# Editing a minibinder against a Pleosporales ML-like domain-containing protein

The target is an ML-like domain-containing protein from Pleosporales.

Target sequence: MLSKLTFAIVALQASLALAGKAVITNRCDYDVWVWSISTGHASSSFMVPAGSSHSEAYTGSSTSLKVSKSDALVAGKHSQFEYSIAAGQLWYDISFVDCANGESASNCPGHDEGLAMNASNDSCGKIDCPAGDYCPTQAYYVDTPLQKLGIAEPVFMCPLSLGTNVDLSMTVCSGNPKIKRSIAGRIQIDGEA

Starting binder: MTREEKEARIADLERQLAAAFREFMNAMDAFEENPGDPDTRRWLEEAPAELDRVSDLFFEAQQ

Co-folded model of the target and the binder:
């Protein structure tokens, strides 16, 4: 009884240490479909309507969110947001490896409108791939380890002092303005906030 | 160890950890694409060890 209670308390504390969440926000004019795949867990899938968000708890050690413009996961047609818990820290990147052709990511959902990642603390690394840009310092275009070429990996992190008690933000079509709720029947756009 | 040597080691381990993370994501993608292949299953089973090893070193170097 005591060992079972101790294990339960430790398991609860481990869950609290992973209290942050990953949030995907769709600023596109179109809906996107997402497959969230984590190590040791069944995958999940969901649709994020234009202008909406979806959140998930951090699960497993590594997660890939595959983003598609269609309700099927089509090879060559999905962008990936990737995040991992390593060394007690949140690590994250954007990958165009599936959908890029050389320096072109025109097949990658959201690339024409921009892709971004950041976290709920300004000391965490920020990823910004501007609309339509070739952004090899901000995202993967190939699966070849870049460190062997003397090139920095486009992987970003939160400092160790924050642990994983931060929210991760993943934005599709980040170059599009934010849409605020209606005020007196008018829609206001907060592109500067 | 001097401050400069410590900072250089932390930066080197950061690069190694990012590479280990890329390798692990590659293994996940390969397994998802072909889950019945014993080579891709073995790759996914083995990739976490390097990630864990470098994670421990990176954590310790930051102390």
């Amino acid at each position: 009884m005591l060992s079972k209670l101790t294990f339960a308390i430790v398991a609860l504390q481990a869950s609290l240490a992973l209290a942050g969440k990953a949030v995907i926000t769709n600023r596109c004019d179109y809906d996107v479909w997402v497959w969230s795949i984590s190590t040791g867990h069944a995958s999940s899938s969901f649709m994020v309507p234009a202008g909406s968000s979806h959140s998930e708890a951090y699960t497993g050690s590594s997660t890939s969110l595959k983003v598609s413009k269609s309700d099927a996961l089509v090879a060559g047609k999905h962008s990936q947001f990737e995040y991992s818990i390593a060394a007690g820290q949140l690590w994250y990147d954007i990958s165009f490896v599936d959908c890029a052709n050389g320096e072109s990511a025109s097949n990658c959902p959201g690339h024409d409108e921009g892709l971004a990642m950041n976290a709920s603390n300004d000391s965490c690394g920020k990823i910004d791939c501007p609309a339509g840009d070739y952004c090899p310092t901000q995202a993967y275009y190939v699966d070849t380890p870049l460190q062997k070429l003397g090139i920095a990996e486009p992987v970003f992190m939160c400092p160790l002092s924050l642990g994983t008690n931060v929210d991760l933000s993943m934005t599709v079509c980040s170059g599009n303005p934010k849409i605020k709720r209606s005020i007196a029947g008018r829609i206001q756009i907060d592109g500067e906030a | 160890m001097t401050r400069e040597e410590k900072e250089a080691r932390i930066a080197d381990l950061e690069r190694q950890l990012a590479a280990a993370f890329r390798e692990f994501m590659n293994a996940m993608d390969a397994f998802e694409e072909n889950p019945g292949d014993p080579d891709t299953r073995r790759w996914l089973e083995e990739a976490p060890a390097e990630l864990d090893r470098v994670s421990d070193l990176f954590f310790e170097a930051q102390q």

All structures and binding outcomes here are computed predictions, not measurements.

## F21Q and R22I

The starting binder is our first baseline. On its first helix, F21 rests against the target's E82, Y83, S84 and V155, while R22 forms salt bridges with target E82 and D93 and touches Y140. For the F21Q and R22I variant, we'd expect binding to be far weaker than the baseline's.

No reliable bound pose emerges. Losing both an aromatic ring and a charge partner for the acidic patch probably explains the drop, though their shares can't be separated.

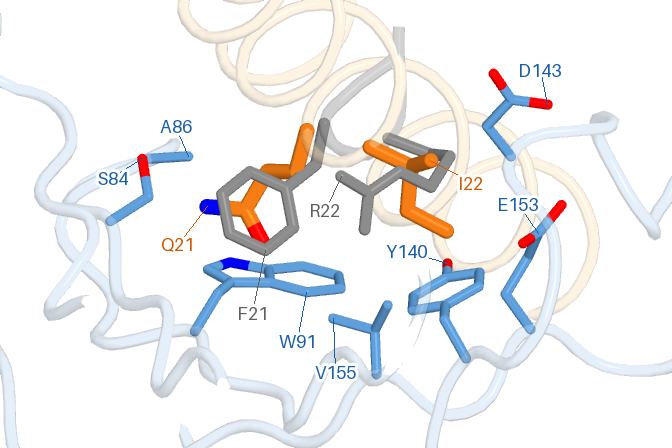
F21Q and R22I overlaid on the baseline's pose, with old side chains gray, new ones orange and target residues, including S84, Y140 and V155, blue. In every panel, a dashed line is a polar contact in that particular model; the text follows the consensus of the predictions, so the two can differ.

## Q62H

Near the end of the binder's second helix, Q62 hydrogen-bonds to the target's Q89. After Q62H, predicted binding is reduced.

The variant can't be placed on the target with confidence. Histidine can form hydrogen bonds too, but its rigid ring may fit less readily than flexible glutamine.

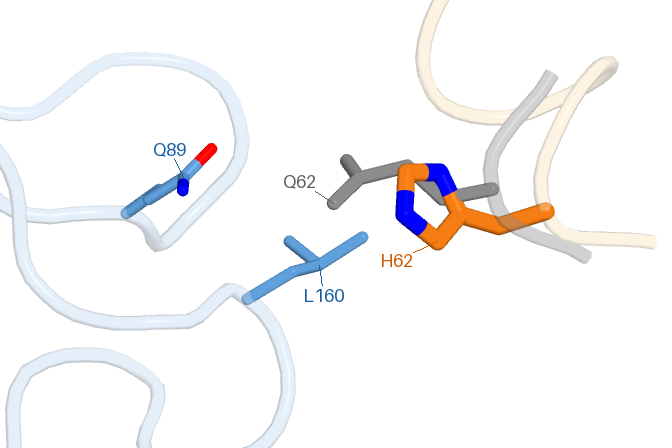
Q62H beside the target's Q89 and L160.

## F59I

F59, also on the second helix, leans on the target's L160. With F59I in place, the binder is predicted to underperform the baseline.

The new pose is uncertain. Since isoleucine is also hydrophobic, the result suggests that this position needs the reach or flat face of a ring.

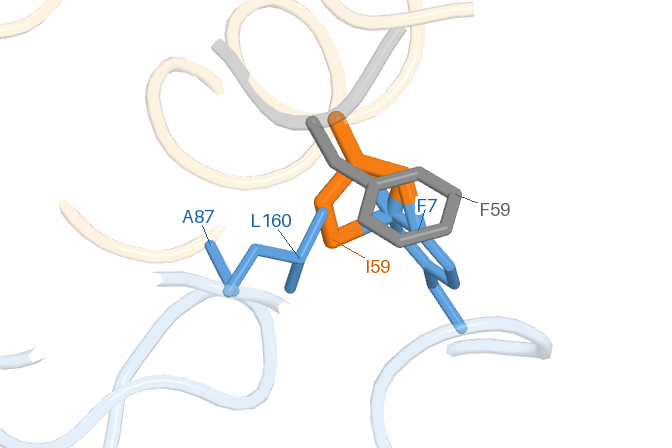
F59I with the target's F7, A87 and L160.

## M28W and F59W

This variant puts a tryptophan on each helix, replacing M28, which touches target I37 and T39, and F59, which touches target L160. Relative to the baseline, modelled binding deteriorates.

There is no dependable pose to inspect. Tryptophan may be too bulky at either site or both, and the starting binder remains the baseline.

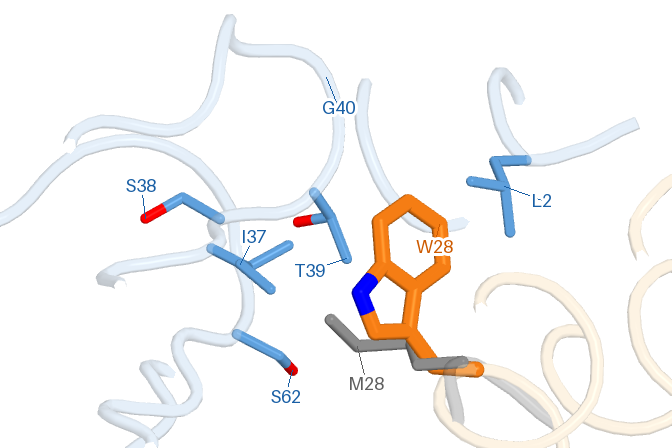
M28W among target residues including I37, S38 and T39.

## E14S and F24L

Both edits shrink side chains on the first helix, where E14 lies against the target's W91 and M157, and F24 against its T39 and S62. Here the pair raises predicted binding sharply.

S14 only grazes the old partners, L24 keeps target T39, and the binder's L17 gains contact with target A86. Removing a carboxylate from a hydrophobic surface may lower the cost of shedding water, or leucine may let the helix settle better. Neither edit can take sole credit, and both enter the new baseline.

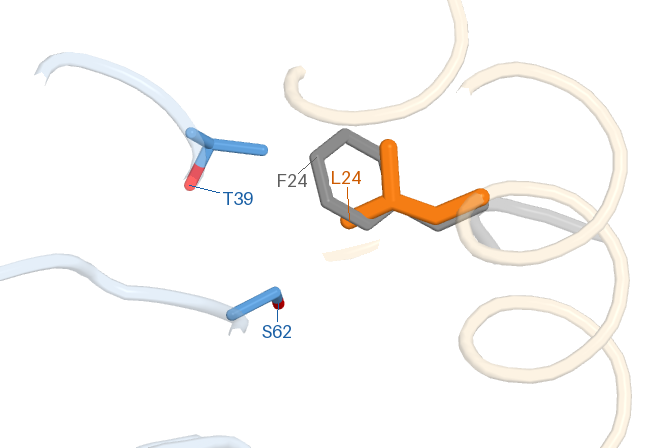
F24L next to the target's T39 and S62.

## Q16V and E32D

On the first helix, Q16 makes a backbone hydrogen bond with target Q147, and E32 now just brushes target I37, K66 and L73. Think of Q16V with E32D as a predicted downgrade to binding.

D32 forms a salt bridge with target K66, but V16 has no lasting contact. The binder's A19 and N26 also lose their packing against target Q147 and D143, respectively. Valine and aspartate both suit helices less well than the residues they replace, which may outweigh the new bridge.

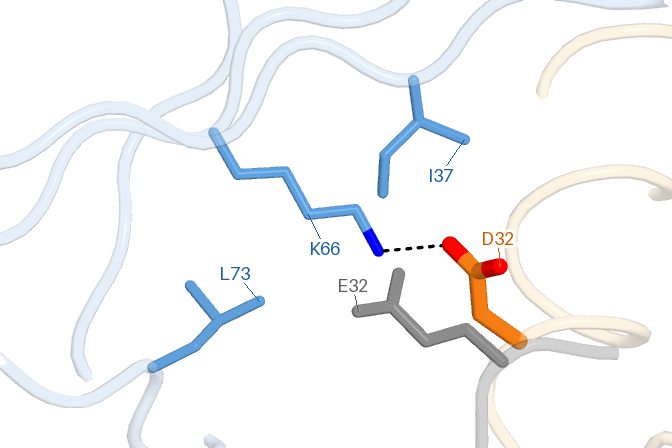
E32D with the target's I37, K66 and L73.

## Q62R

In this baseline, the binder's Q62 touches target L160 as well as hydrogen-bonding to target Q89. For the Q62R variant, we'd expect much weaker binding.

R62 hardly meets either partner, and the binder's L17 and F59 lose contact with target A86 and A87, respectively. A long, charged side chain seems to fit poorly here, perhaps disturbing how both helices sit.

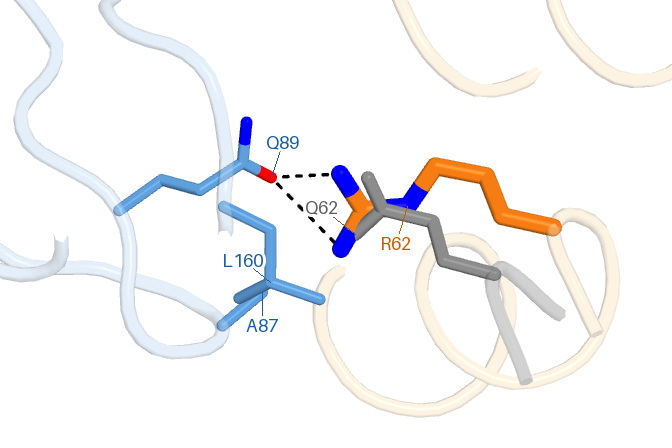
Q62R near the target's A87, Q89 and L160.

## F58L

F58, on the second helix, sits against the target's W91 and M157. After F58L, predicted binding is improved.

L58 keeps target W91 and trades M157 for A87, while the binder's E23 picks up a salt bridge with target K148. The smaller hydrophobic side chain may let the whole binder seat more comfortably. F58L joins E14S and F24L in the baseline.

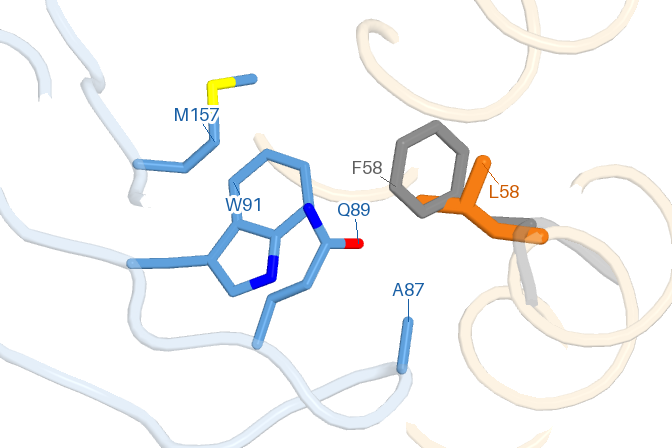
F58L with the target's A87, Q89, W91 and M157.

## F59Y and Q62M

On the second helix, F59 contacts target A87 and L160, and Q62 contacts target Q89 and L160. With F59Y and Q62M in place, the modelled binder appears to match the baseline, so neither is kept.

Both new residues retain those partners, although M62 replaces the hydrogen bond with packing. That bond may be dispensable when an uncharged, flexible side chain fills the space.

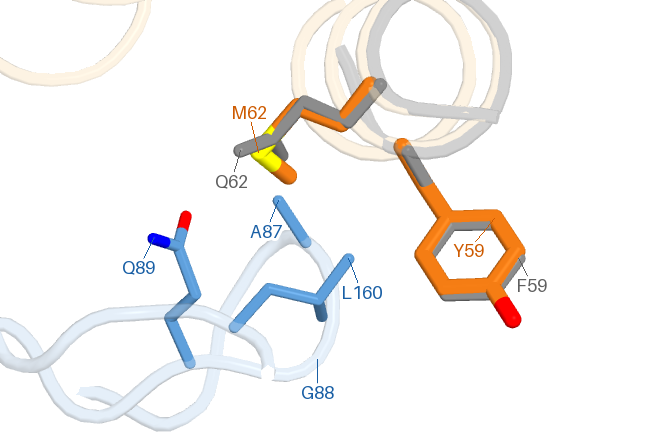
F59Y and Q62M beside the target's A87, G88, Q89 and L160.

## S14K

The binder's S14, on the first helix, makes only glancing contact with target W91. With lysine there, computed binding persists essentially unchanged, and the baseline keeps serine.

K14 reaches target W91 and M157, probably using its hydrocarbon stem. That gain may be offset elsewhere, since the binder's Q16 loses its bond to target Q147 and M28 leaves target T39.

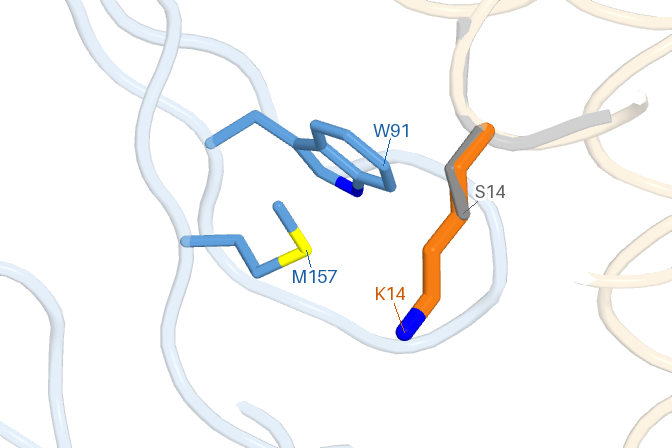
S14K with the target's W91 and M157.

## F59Y

On its own, F59Y adds a hydroxyl to the binder ring that rests on target A87 and L160. Here the edit keeps predicted binding about steady and is not carried forward.

Y59 holds both contacts, although the binder's Q16 loses its bond to target Q147. The six-membered ring seems to be what counts, with the hydroxyl adding little.

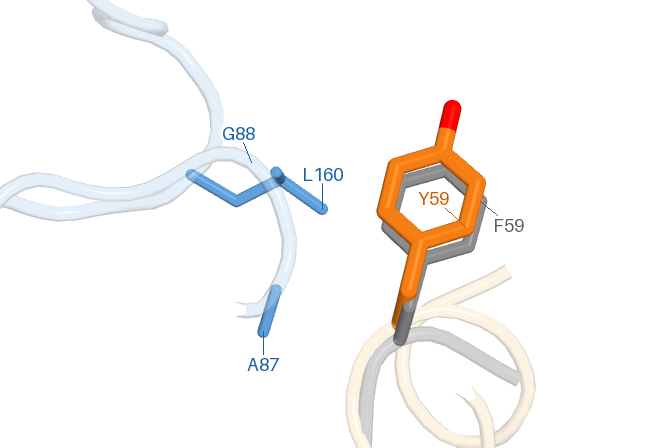
F59Y alongside the target's A87, G88 and L160.

## R15Q

R15, on the first helix, skims the target's Q147 and E153. Think of R15Q as a neutral edit for predicted binding, leaving the baseline as it is.

Q15 hydrogen-bonds to the backbone of target E153. Meanwhile, the binder's Q16 loses its bond to target Q147 and F21 loses contact with target W91, so the changes plausibly cancel.

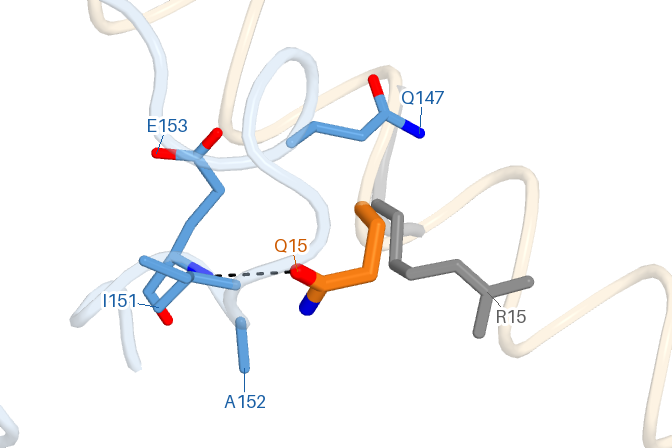
R15Q near the target's Q147, I151, A152 and E153.

## A19E and M25S

Along the first helix, A19 touches target Q147, and M25 lies against target S62 and E82. For the A19E and M25S variant, we'd expect binding on par with the baseline's.

E19 meets target P145, while S25 scarcely reaches target S64 and E82. The binder's R15 and F21 gain packing against target Q147 and Y92, respectively, and R22 gains a salt bridge with target D93. However, its bonds from Q16 to target Q147 and from E23 to target K148 disappear. This looks like an even trade, and neither edit is retained.

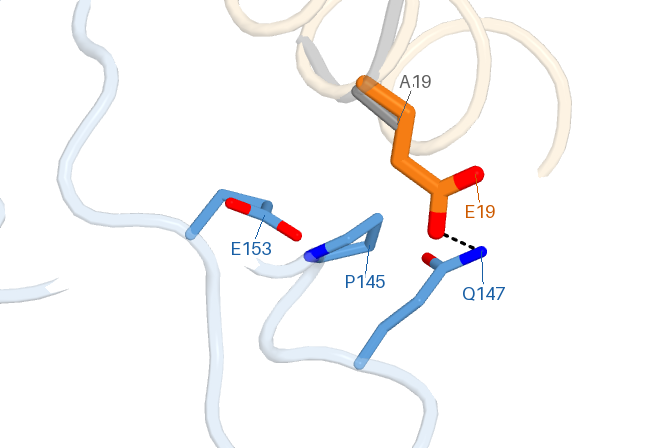
A19E with the target's P145, Q147 and E153.

## Q16R

This edit replaces the first-helix glutamine that makes the backbone hydrogen bond with target Q147. After Q16R, predicted binding is about the same, and Q16 stays.

R16 only brushes target Q147. Several other neutral variants also lose this bond, so it probably contributes little.

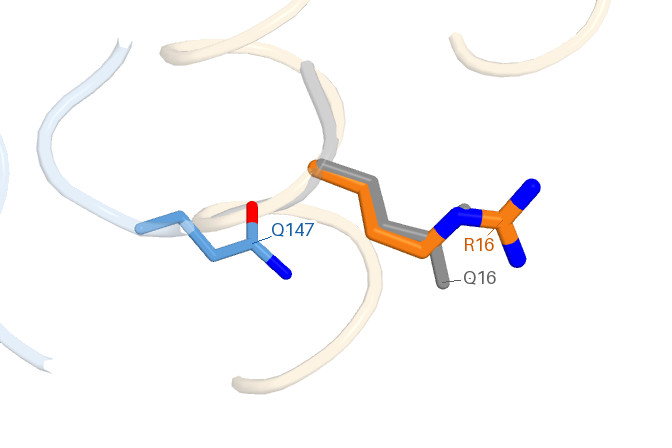
Q16R beside the target's Q147.

## R41E and F59Y

On the second helix, R41 has no consistent target contact, while F59 rests on target A87 and L160. With R41E and F59Y in place, the binder is expected to roughly match the baseline, which stands.

E41 finds no steady partner either, and Y59 keeps the ring's contacts. Since F59Y alone is neutral, the charge reversal seems to matter little, probably because it lies outside the interface.

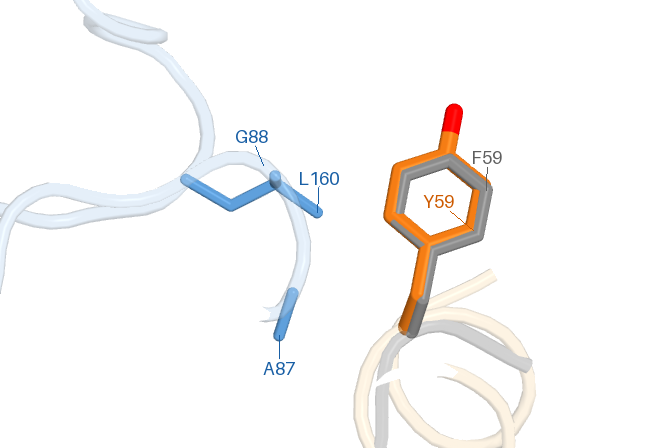
F59Y, from the variant also carrying R41E, with the target's A87, G88 and L160.

## M25R

M25R brings a positive charge to the first helix, where methionine meets target S62 and E82. Relative to the baseline, predicted binding deteriorates.

R25 forms salt bridges with target E82 and D93 and a hydrogen bond to target S84. Around it, the binder's F21 trades target E82 for A86, R22 gains a bridge to target E153, and Q16 and A19 lose their contacts with target Q147. The new bonds don't explain the decline. Crowding, or the cost of burying a charge, may outweigh them.

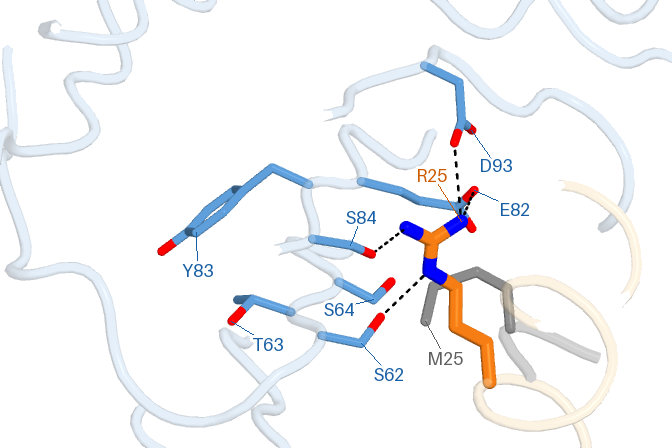
M25R among target residues including S62, E82, S84 and D93.

## The design with E14S, F24L and F58L

The best design carries these three edits and is predicted to bind far better than the starting binder, with a confidently modelled interface.

Final binder: MTREEKEARIADLSRQLAAAFRELMNAMDAFEENPGDPDTRRWLEEAPAELDRVSDLLFEAQQ

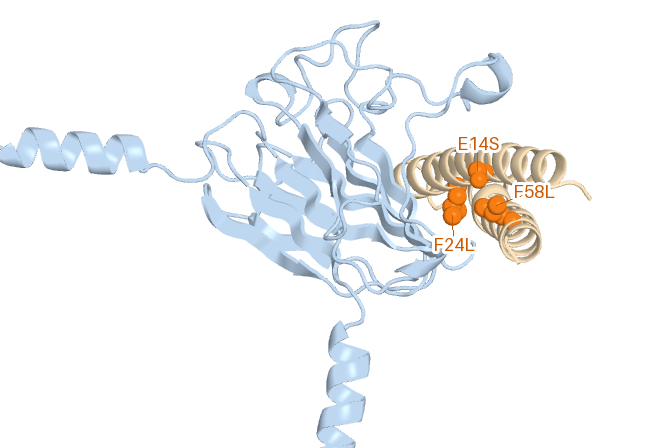
The final complex, with the target pale blue, the binder pale orange and the E14S, F24L and F58L side chains as orange spheres.

## What this target wants from a binder

On the binder's first helix, the predictions favor keeping aromatic F21 against the target's E82 to S84 strand and positive R22 beside target E82, although these two are only tested together. Binder L17 and M28 add hydrophobic packing, while E23 and D29 pair with target K148 and K66, respectively. Serine or lysine at binder position 14, combined with leucine at 24, is preferred over the original glutamate and phenylalanine.

On the second helix, they favor leucine at 58 against target A87 and W91, and phenylalanine or tyrosine at 59 against target A87 and L160. Position 62, beside target Q89, suits a flexible, uncharged side chain: glutamine, or methionine at least alongside Y59.

The predictions argue against arginine at binder positions 25 and 62, histidine at 62 and isoleucine at 59, as well as the pairs M28W with F59W and Q16V with E32D. Overall, they favor side chains that fit without unsettling their neighbors over added bulk or an extra salt bridge for its own sake.